# Swapping residues in a minibinder against a Lautropia histidine triad domain protein

The target was a histidine triad domain protein from Lautropia.

Target sequence: MTDTRPLEAPDCPLCHPAGEDVLWQDERLRVIHVGTEAGQPAYFRVIWQQHLPEMTDLSDADRLYLWRVLSVLEDGVRLHFRPAKVNLASFGNQVPHLHWHIIGRWPSDPQFPGSVWSPVLRPADSEEHRAVAERVSAALPAFRSWLAGALSA

Starting minibinder sequence: GDKELERKVEEVLDESDKVLVKVVSKKKLTKEQYEEVEKLVKRLEELLKAYEETKIKSRKKEASLSNMKVDIMLFRKILKRSNQ

Modelled complex:
Amino acid sequence: MTDTRPLEAPDCPLCHPAGEDVLWQDERLRVIHVGTEAGQPAYFRVIWQQHLPEMTDLSDADRLYLWRVLSVLEDGVRLHFRPAKVNLASFGNQVPHLHWHIIGRWPSDPQFPGSVWSPVLRPADSEEHRAVAERVSAALPAFRSWLAGALSA
Amino acid sequence: GDKELERKVEEVLDESDKVLVKVVSKKKLTKEQYEEVEKLVKRLEELLKAYEETKIKSRKKEASLSNMKVDIMLFRKILKRSNQ
């Protein structure tokens, strides 16, 4: 099936973003830092610019590019923030516009070992998790510069 | 050699994580904590200099150098706060 023109959906918050912290973008996708989730300081999204619901709506070349970006982002999260794990997920049930979540996880975070959509099990502001948040916040400017270099190469 | 230096860098960054948990929320450090943080900063600075001087070229080195610089800045702020 030939994709002749990108679609925008007027009610889609990813087509019409407000207040995003964009770390890097090009004509196909953007990488943002999600700063609104208490207790998840290393939470990122890769958002396809056009309103397409599924990864398999992409050409083979665009899927490989998306995977390359996801791989670079996961590698950078591991190196710069040193989480216990990185979670990668793509859902879209509420917002059917192709996007991936990339989330550095620590045992001290509010939902560990559940996903970040699981019930909260502990406060976001324990001493252990404040240390995580402080380190991630302090490392974010260097991560931003690193990421731009890694994705522009 | 270079592999041993990289192992030491990983070890000091792990130590930094543990020490930060103990001190991040403290307005005043105990004498023992203050000395522990001072020793850690000194070791971070020595390893940073040594690692910068290697001919290793990798994303891991770039990120580790960045992490050590961040930790030095954070711990220096904590020491300064304790001295007020």

All structures and binding effects here were computed, not measured, and would need confirming by experiment.

## Round 1: Ser66→Trp

Taken alone, the Ser66→Trp variant was predicted to bind about as tightly as the starting design, which remained the reference. In binder helix 3, serine had only grazed the target's His80 and Ala142, whereas tryptophan lay against both and reached Leu79. Other contacts came and went, with the binder's Arg59 and Glu62 leaving target Trp146, so gains and losses may have cancelled.

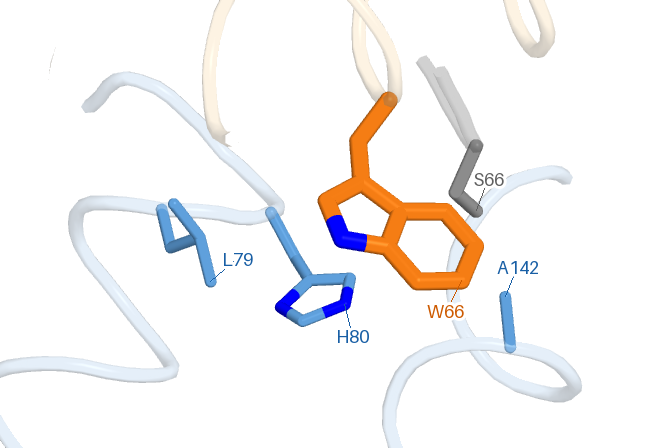
Ser66→Trp, with the old side chain in gray, the new one in orange, and target Leu79, His80 and Ala142 in blue. Only one of the repeated predictions is pictured each time, with dashes for its possible hydrogen bonds; the text counts only contacts that most of the models share.

## Round 2: Val70→Trp

For Val70→Trp against the target, the prediction was strongly unfavorable. Valine in binder helix 3 had rested on the target's Ala138 and Ala139. The tryptophan variant could not be placed reliably on the target, so its contacts were unknown. Alanines let a partner helix come close, and the bulky indole probably did not fit the gap. Valine stayed.

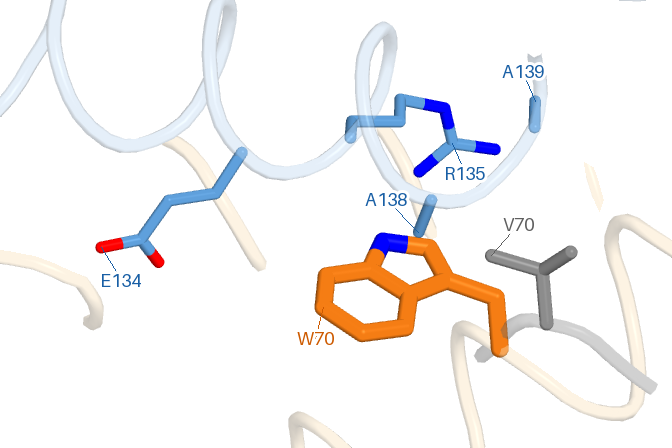
Val70→Trp with target Glu134, Arg135, Ala138 and Ala139.

## Round 3: Leu13→Phe

When it came to Leu13→Phe, modelled binding got better. Leucine in binder helix 1 had scarcely reached the target's loop residue Arg82, while phenylalanine settled against it. An aromatic ring offers a flat, electron-rich face to arginine's positive guanidinium group, which could account for the gain. This variant became the reference.

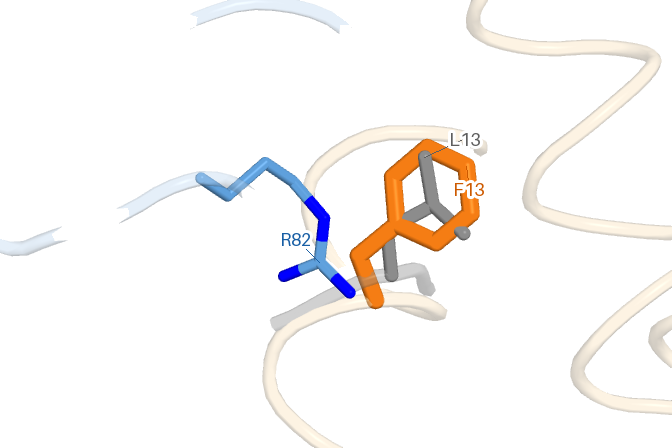
Leu13→Phe beside target Arg82.

## Round 4: Leu74→Ala

The Leu74→Ala variant's computed affinity decreased sharply. Leucine in binder helix 3 had covered target Ala138, but alanine kept no consistent contact. Further off, binder Leu20 lost target Ala131, and binder Val24 traded target Glu134 for Glu128. The longer nonpolar side chain seemed to help seat the whole binder, and it was retained.

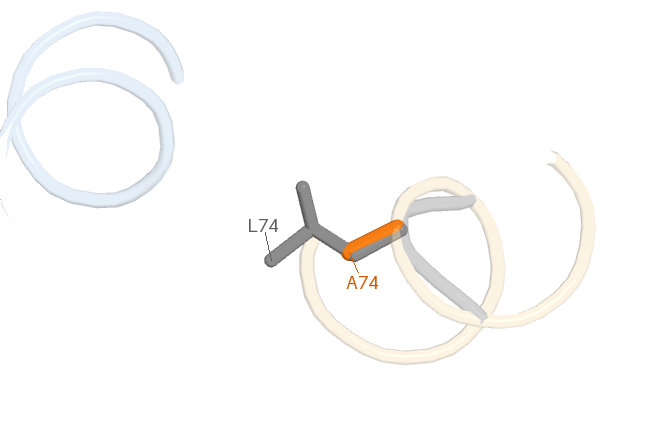
Leu74→Ala, with the old binder overlaid on the new pose and no target residue near enough to draw.

## Round 5: Phe13→Gln

With Phe13→Gln introduced, the predicted verdict for binding was severe impairment. Glutamine in binder helix 1 still lay against target Arg82, so the contacts alone did not explain the drop. The kind of contact probably mattered, since a flexible polar amide is a poor substitute for an aromatic face. The reference kept phenylalanine.

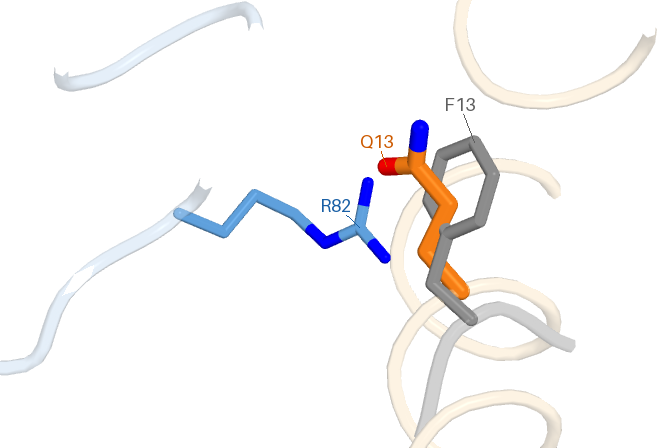
Phe13→Gln next to target Arg82.

## Round 6: Val70→Gly

On its own, Val70→Gly was expected to leave the binder far less tightly bound than the reference. Glycine gave up valine's hold on target Ala138 and Ala139, and binder Leu74, a turn along helix 3, also lost Ala138. Glycine may have loosened the helix as well as leaving a hollow. Together with the tryptophan result, this suggested a site suited to a medium-sized side chain. The swap was dropped.

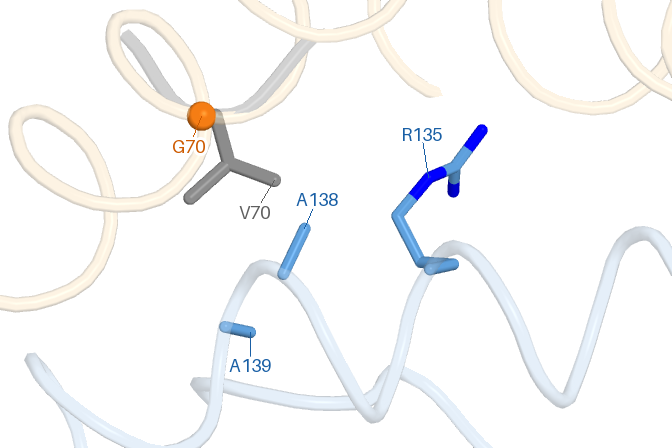
Val70→Gly with target Arg135, Ala138 and Ala139.

## Round 7: Ala63→Tyr

For Ala63→Tyr against the target, the computed result was essentially no effect. Alanine in binder helix 3 had nestled against target Leu79 and His80, and tyrosine kept only Leu79. The ring was apparently accommodated without adding anything useful, and the reference stood.

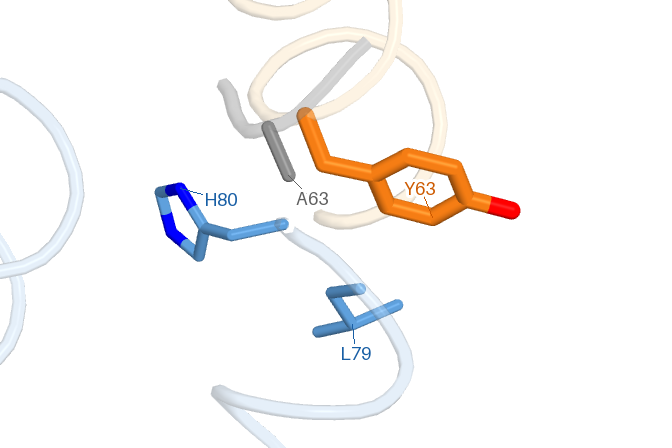
Ala63→Tyr beside target Leu79 and His80.

## Round 8: Arg59→Lys

As for Arg59→Lys, predicted binding improved. Both residues formed a salt bridge from binder helix 3 to target Asp75, so the contacts offered no explanation. Lysine's shorter side chain and compact charged tip may simply have suited the spacing. The swap joined Phe13 in the new reference.

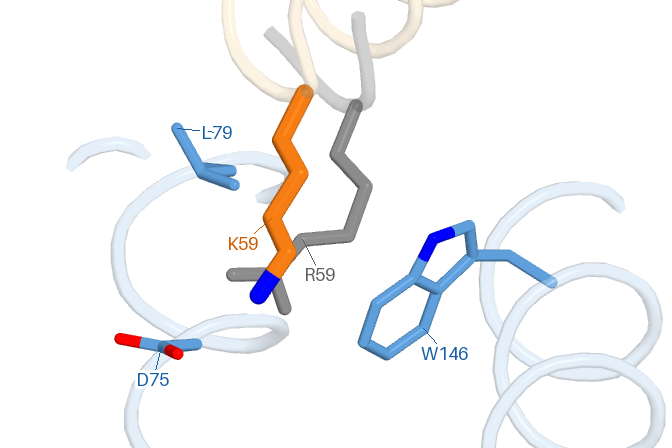
Arg59→Lys with target Asp75, Leu79 and Trp146.

## Round 9: Ser16→Trp

The Ser16→Trp variant's modelled affinity fell steeply. Serine in binder helix 1 had brushed target Arg135, while tryptophan found no lasting partner. Binder Lys59 left its salt bridge with target Asp75 for Trp146 and Ala150, and binder Val21 and Val24 came away from target Glu127 and Arg130. Such scattered changes suggested that the large ring had shifted how the binder sat. Serine was kept.

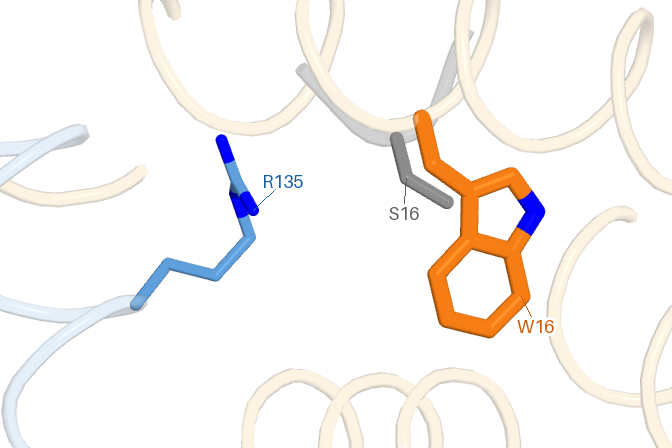
Ser16→Trp near target Arg135.

## Round 10: Asp17→Leu

Once Asp17→Leu was introduced, the computed verdict was no real change. Aspartate in binder helix 1 had formed salt bridges with target Arg82 and Arg135, whereas leucine leaned on target Ala131 and Arg135. Binder Glu10 picked up a salt bridge to Arg82. That pairing and the new nonpolar contact may have offset the lost charge. The swap was not carried forward.

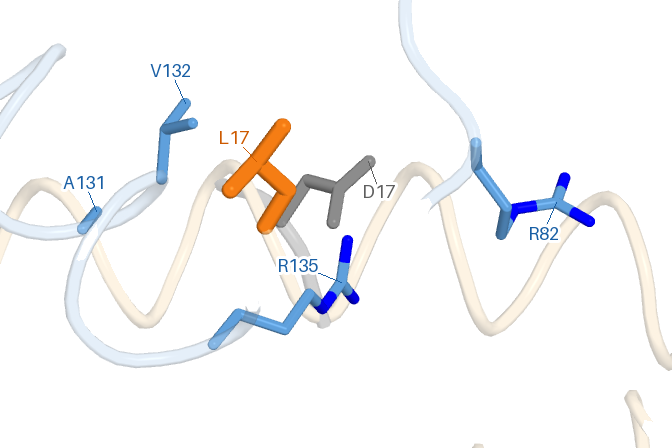
Asp17→Leu among target Arg82, Ala131, Val132 and Arg135.

## Round 11: Asn67→Val

Taken alone, the Asn67→Val variant was predicted to bind less tightly than the reference. Asparagine in binder helix 3 had hydrogen-bonded to the backbone of target Leu79 while touching His80. Valine kept the His80 contact but had no polar group for the bond, and binder Lys59 also lost its salt bridge to target Asp75. The backbone bond plausibly helped align the helix. Asparagine stayed.

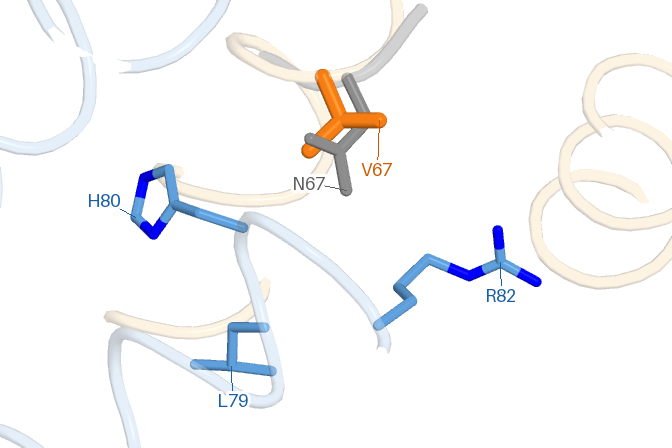
Asn67→Val with target Leu79, His80 and Arg82.

## Round 12: Asp17→Thr

For Asp17→Thr against the target, the prediction was roughly neutral. In binder helix 1, the salt bridges to target Arg82 and Arg135 gave way to a hydrogen bond with Arg135, and binder Met73 gained contact with target Ala138. With leucine and threonine both tolerated, a negative charge here appeared dispensable. The reference was unchanged.

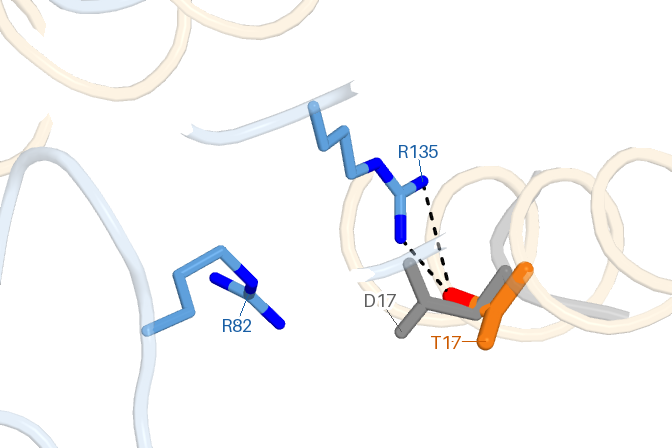
Asp17→Thr beside target Arg82 and Arg135.

## Round 13: Asn67→Gln

When it came to Asn67→Gln, modelled binding got worse. Glutamine carried the same amide a carbon further from binder helix 3. It lay against target Arg82 and hydrogen-bonded to it, abandoning the target's Leu79 backbone and His80. Valine had lost that backbone bond too, which pointed to asparagine's particular reach as the useful feature. The swap was set aside.

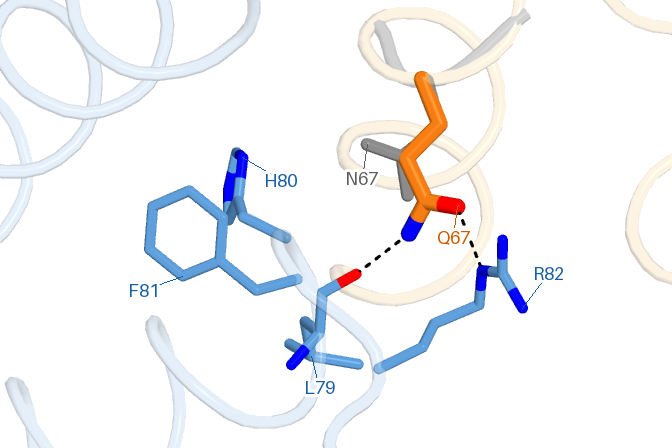
Asn67→Gln with target Leu79, His80, Phe81 and Arg82.

## Round 14: Ser16→Thr

The Ser16→Thr variant's predicted affinity decreased. Like serine, threonine only skimmed target Arg135, adding a faint touch on target Arg82, while binder Val24 lost target Arg130. These small changes did not clearly explain the result. Considered alongside tryptophan, it hinted that this spot in binder helix 1 tolerated extra bulk poorly. Serine remained.

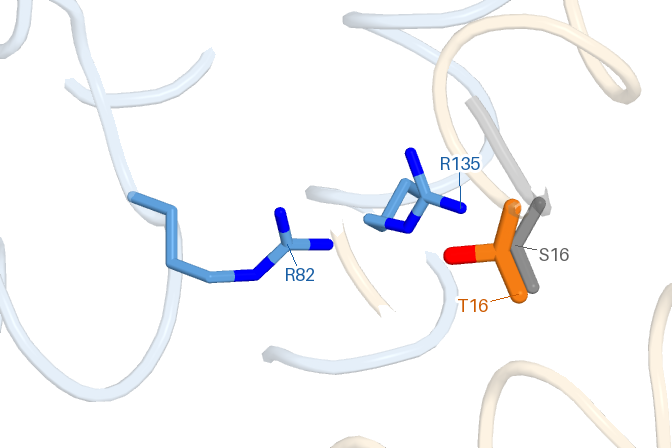
Ser16→Thr near target Arg82 and Arg135.

## Round 15: Ser25→Tyr

With Ser25→Tyr in place, the expected verdict for binding was impairment. Serine in a binder loop had hydrogen-bonded to target Arg130. Tyrosine did so too, and also pressed against target Glu127 and Arg130, but the binder's Val21 and Val24 lost those same partners, and its Leu74 lost target Glu134. Despite some new contacts along helix 3, the ring seemed to displace more useful packing than it supplied. It was not kept.

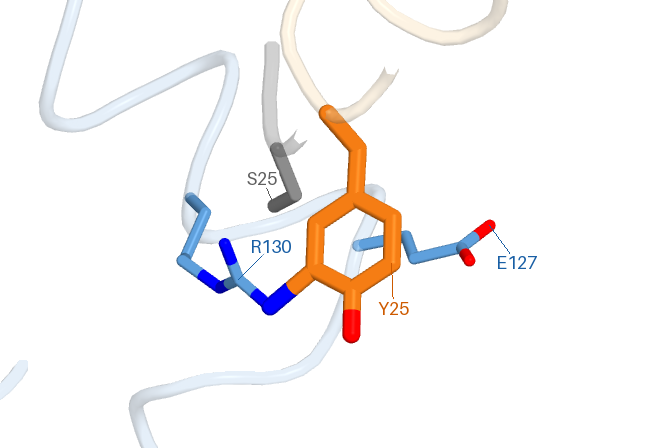
Ser25→Tyr with target Glu127 and Arg130.

## Round 16: Asp71→Gly

By itself, Asp71→Gly was predicted to give tighter binding than the reference. Aspartate in binder helix 3 had formed a salt bridge with target Arg135. Glycine made no persistent contact, and binder Leu20 also lost Arg135, so the contacts did not account for the gain. Possibly the aspartate cost more to strip of water than it repaid, since binder Asp17 already paired with that arginine. The variant became the reference.

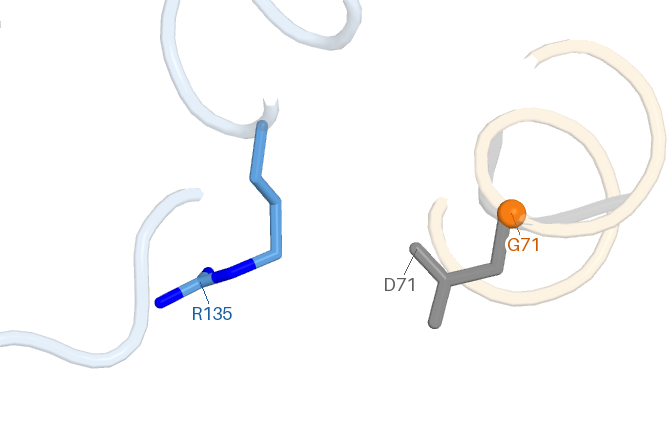
Asp71→Gly beside target Arg135.

## Round 17: Ala63→His

For Ala63→His against the target, the computed result was unfavorable. Histidine in binder helix 3 kept alanine's contacts with target Leu79 and His80, reached Trp146 and hydrogen-bonded to His80. The richer contacts left the loss unexplained. Because tyrosine had been tolerated, size alone was an unlikely cause, though partly burying the polar imidazole may have carried a cost. Alanine stayed.

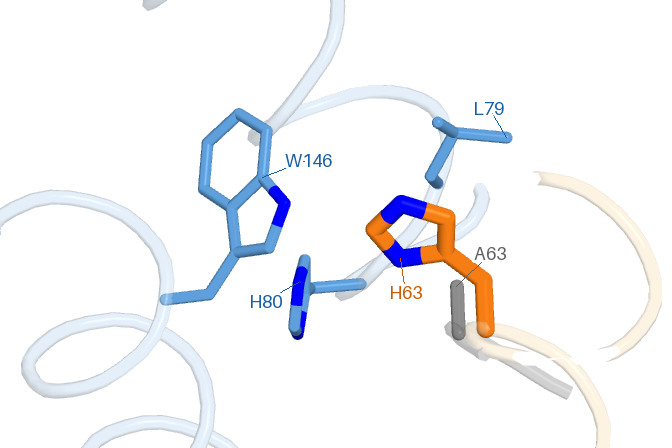
Ala63→His with target Leu79, His80 and Trp146.

## Round 18: Phe13→Arg

As for Phe13→Arg, predicted binding weakened. Arginine in binder helix 1 still lay along target Arg82, but brought a like charge close to it. Repulsion probably contributed, yet neutral glutamine had suffered a larger drop against its own reference, making loss of the aromatic ring the likelier common cause. Phenylalanine was retained.

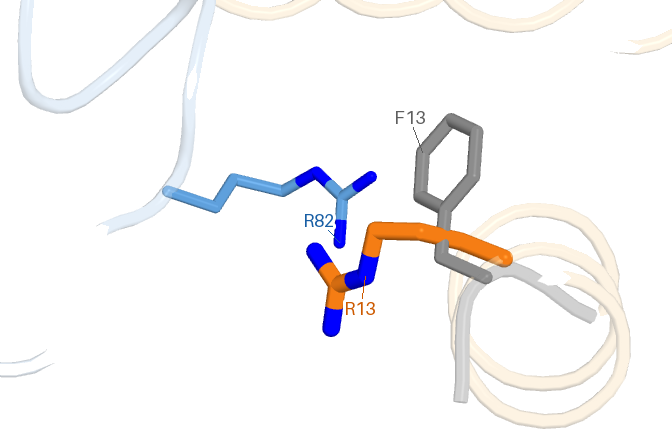
Phe13→Arg next to target Arg82.

## The final design

The best design was the reference from round 16, carrying Leu13→Phe + Arg59→Lys + Asp71→Gly. It was predicted to bind far better than the starting design, and its interface was modelled with confidence.

Final sequence: GDKELERKVEEVFDESDKVLVKVVSKKKLTKEQYEEVEKLVKRLEELLKAYEETKIKSKKKEASLSNMKVGIMLFRKILKRSNQ

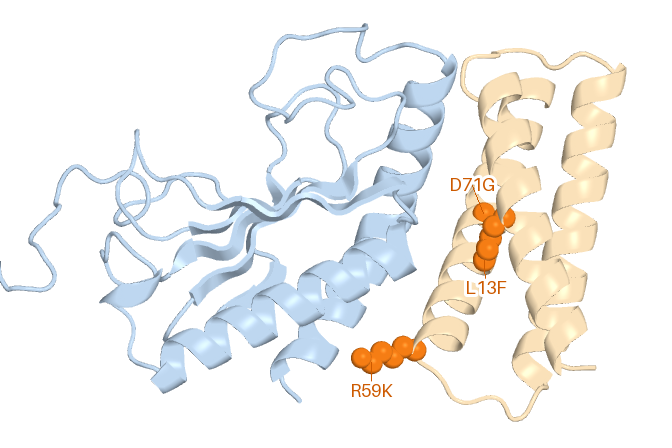
The whole final complex, with the target in pale blue, the binder in pale orange, and side chains that differ from the start as orange spheres.

## What this target wants from a binder

Along binder helix 3, the predictions favored a close fit to the target's Ala138 and Ala139 region, with valine at position 70 and leucine at 74. They also favored asparagine at 67 to reach the target's Leu79 backbone, lysine over arginine at 59 opposite target Asp75, and glycine over aspartate at 71. Alanine was sufficient at 63.

On binder helix 1, they favored an aromatic ring at 13 against target Arg82 and a small serine at 16, while 17 accepted acidic, polar or nonpolar side chains. The binder's Leu20, Val21 and Val24, never swapped themselves, lined the target helix from Glu127 to Glu134, where binder Ser25 added a hydrogen bond to Arg130.

The swaps to avoid, by these predictions, were above all a very large or absent side chain at binder position 70, a shortened one at 74, glutamine at 13 and tryptophan at 16. Arginine at 13, threonine at 16, tyrosine at 25, histidine at 63 and valine or glutamine at 67 were also disfavored. Overall, the predictions favored side chains of suitable size and chemistry over those that merely added contacts.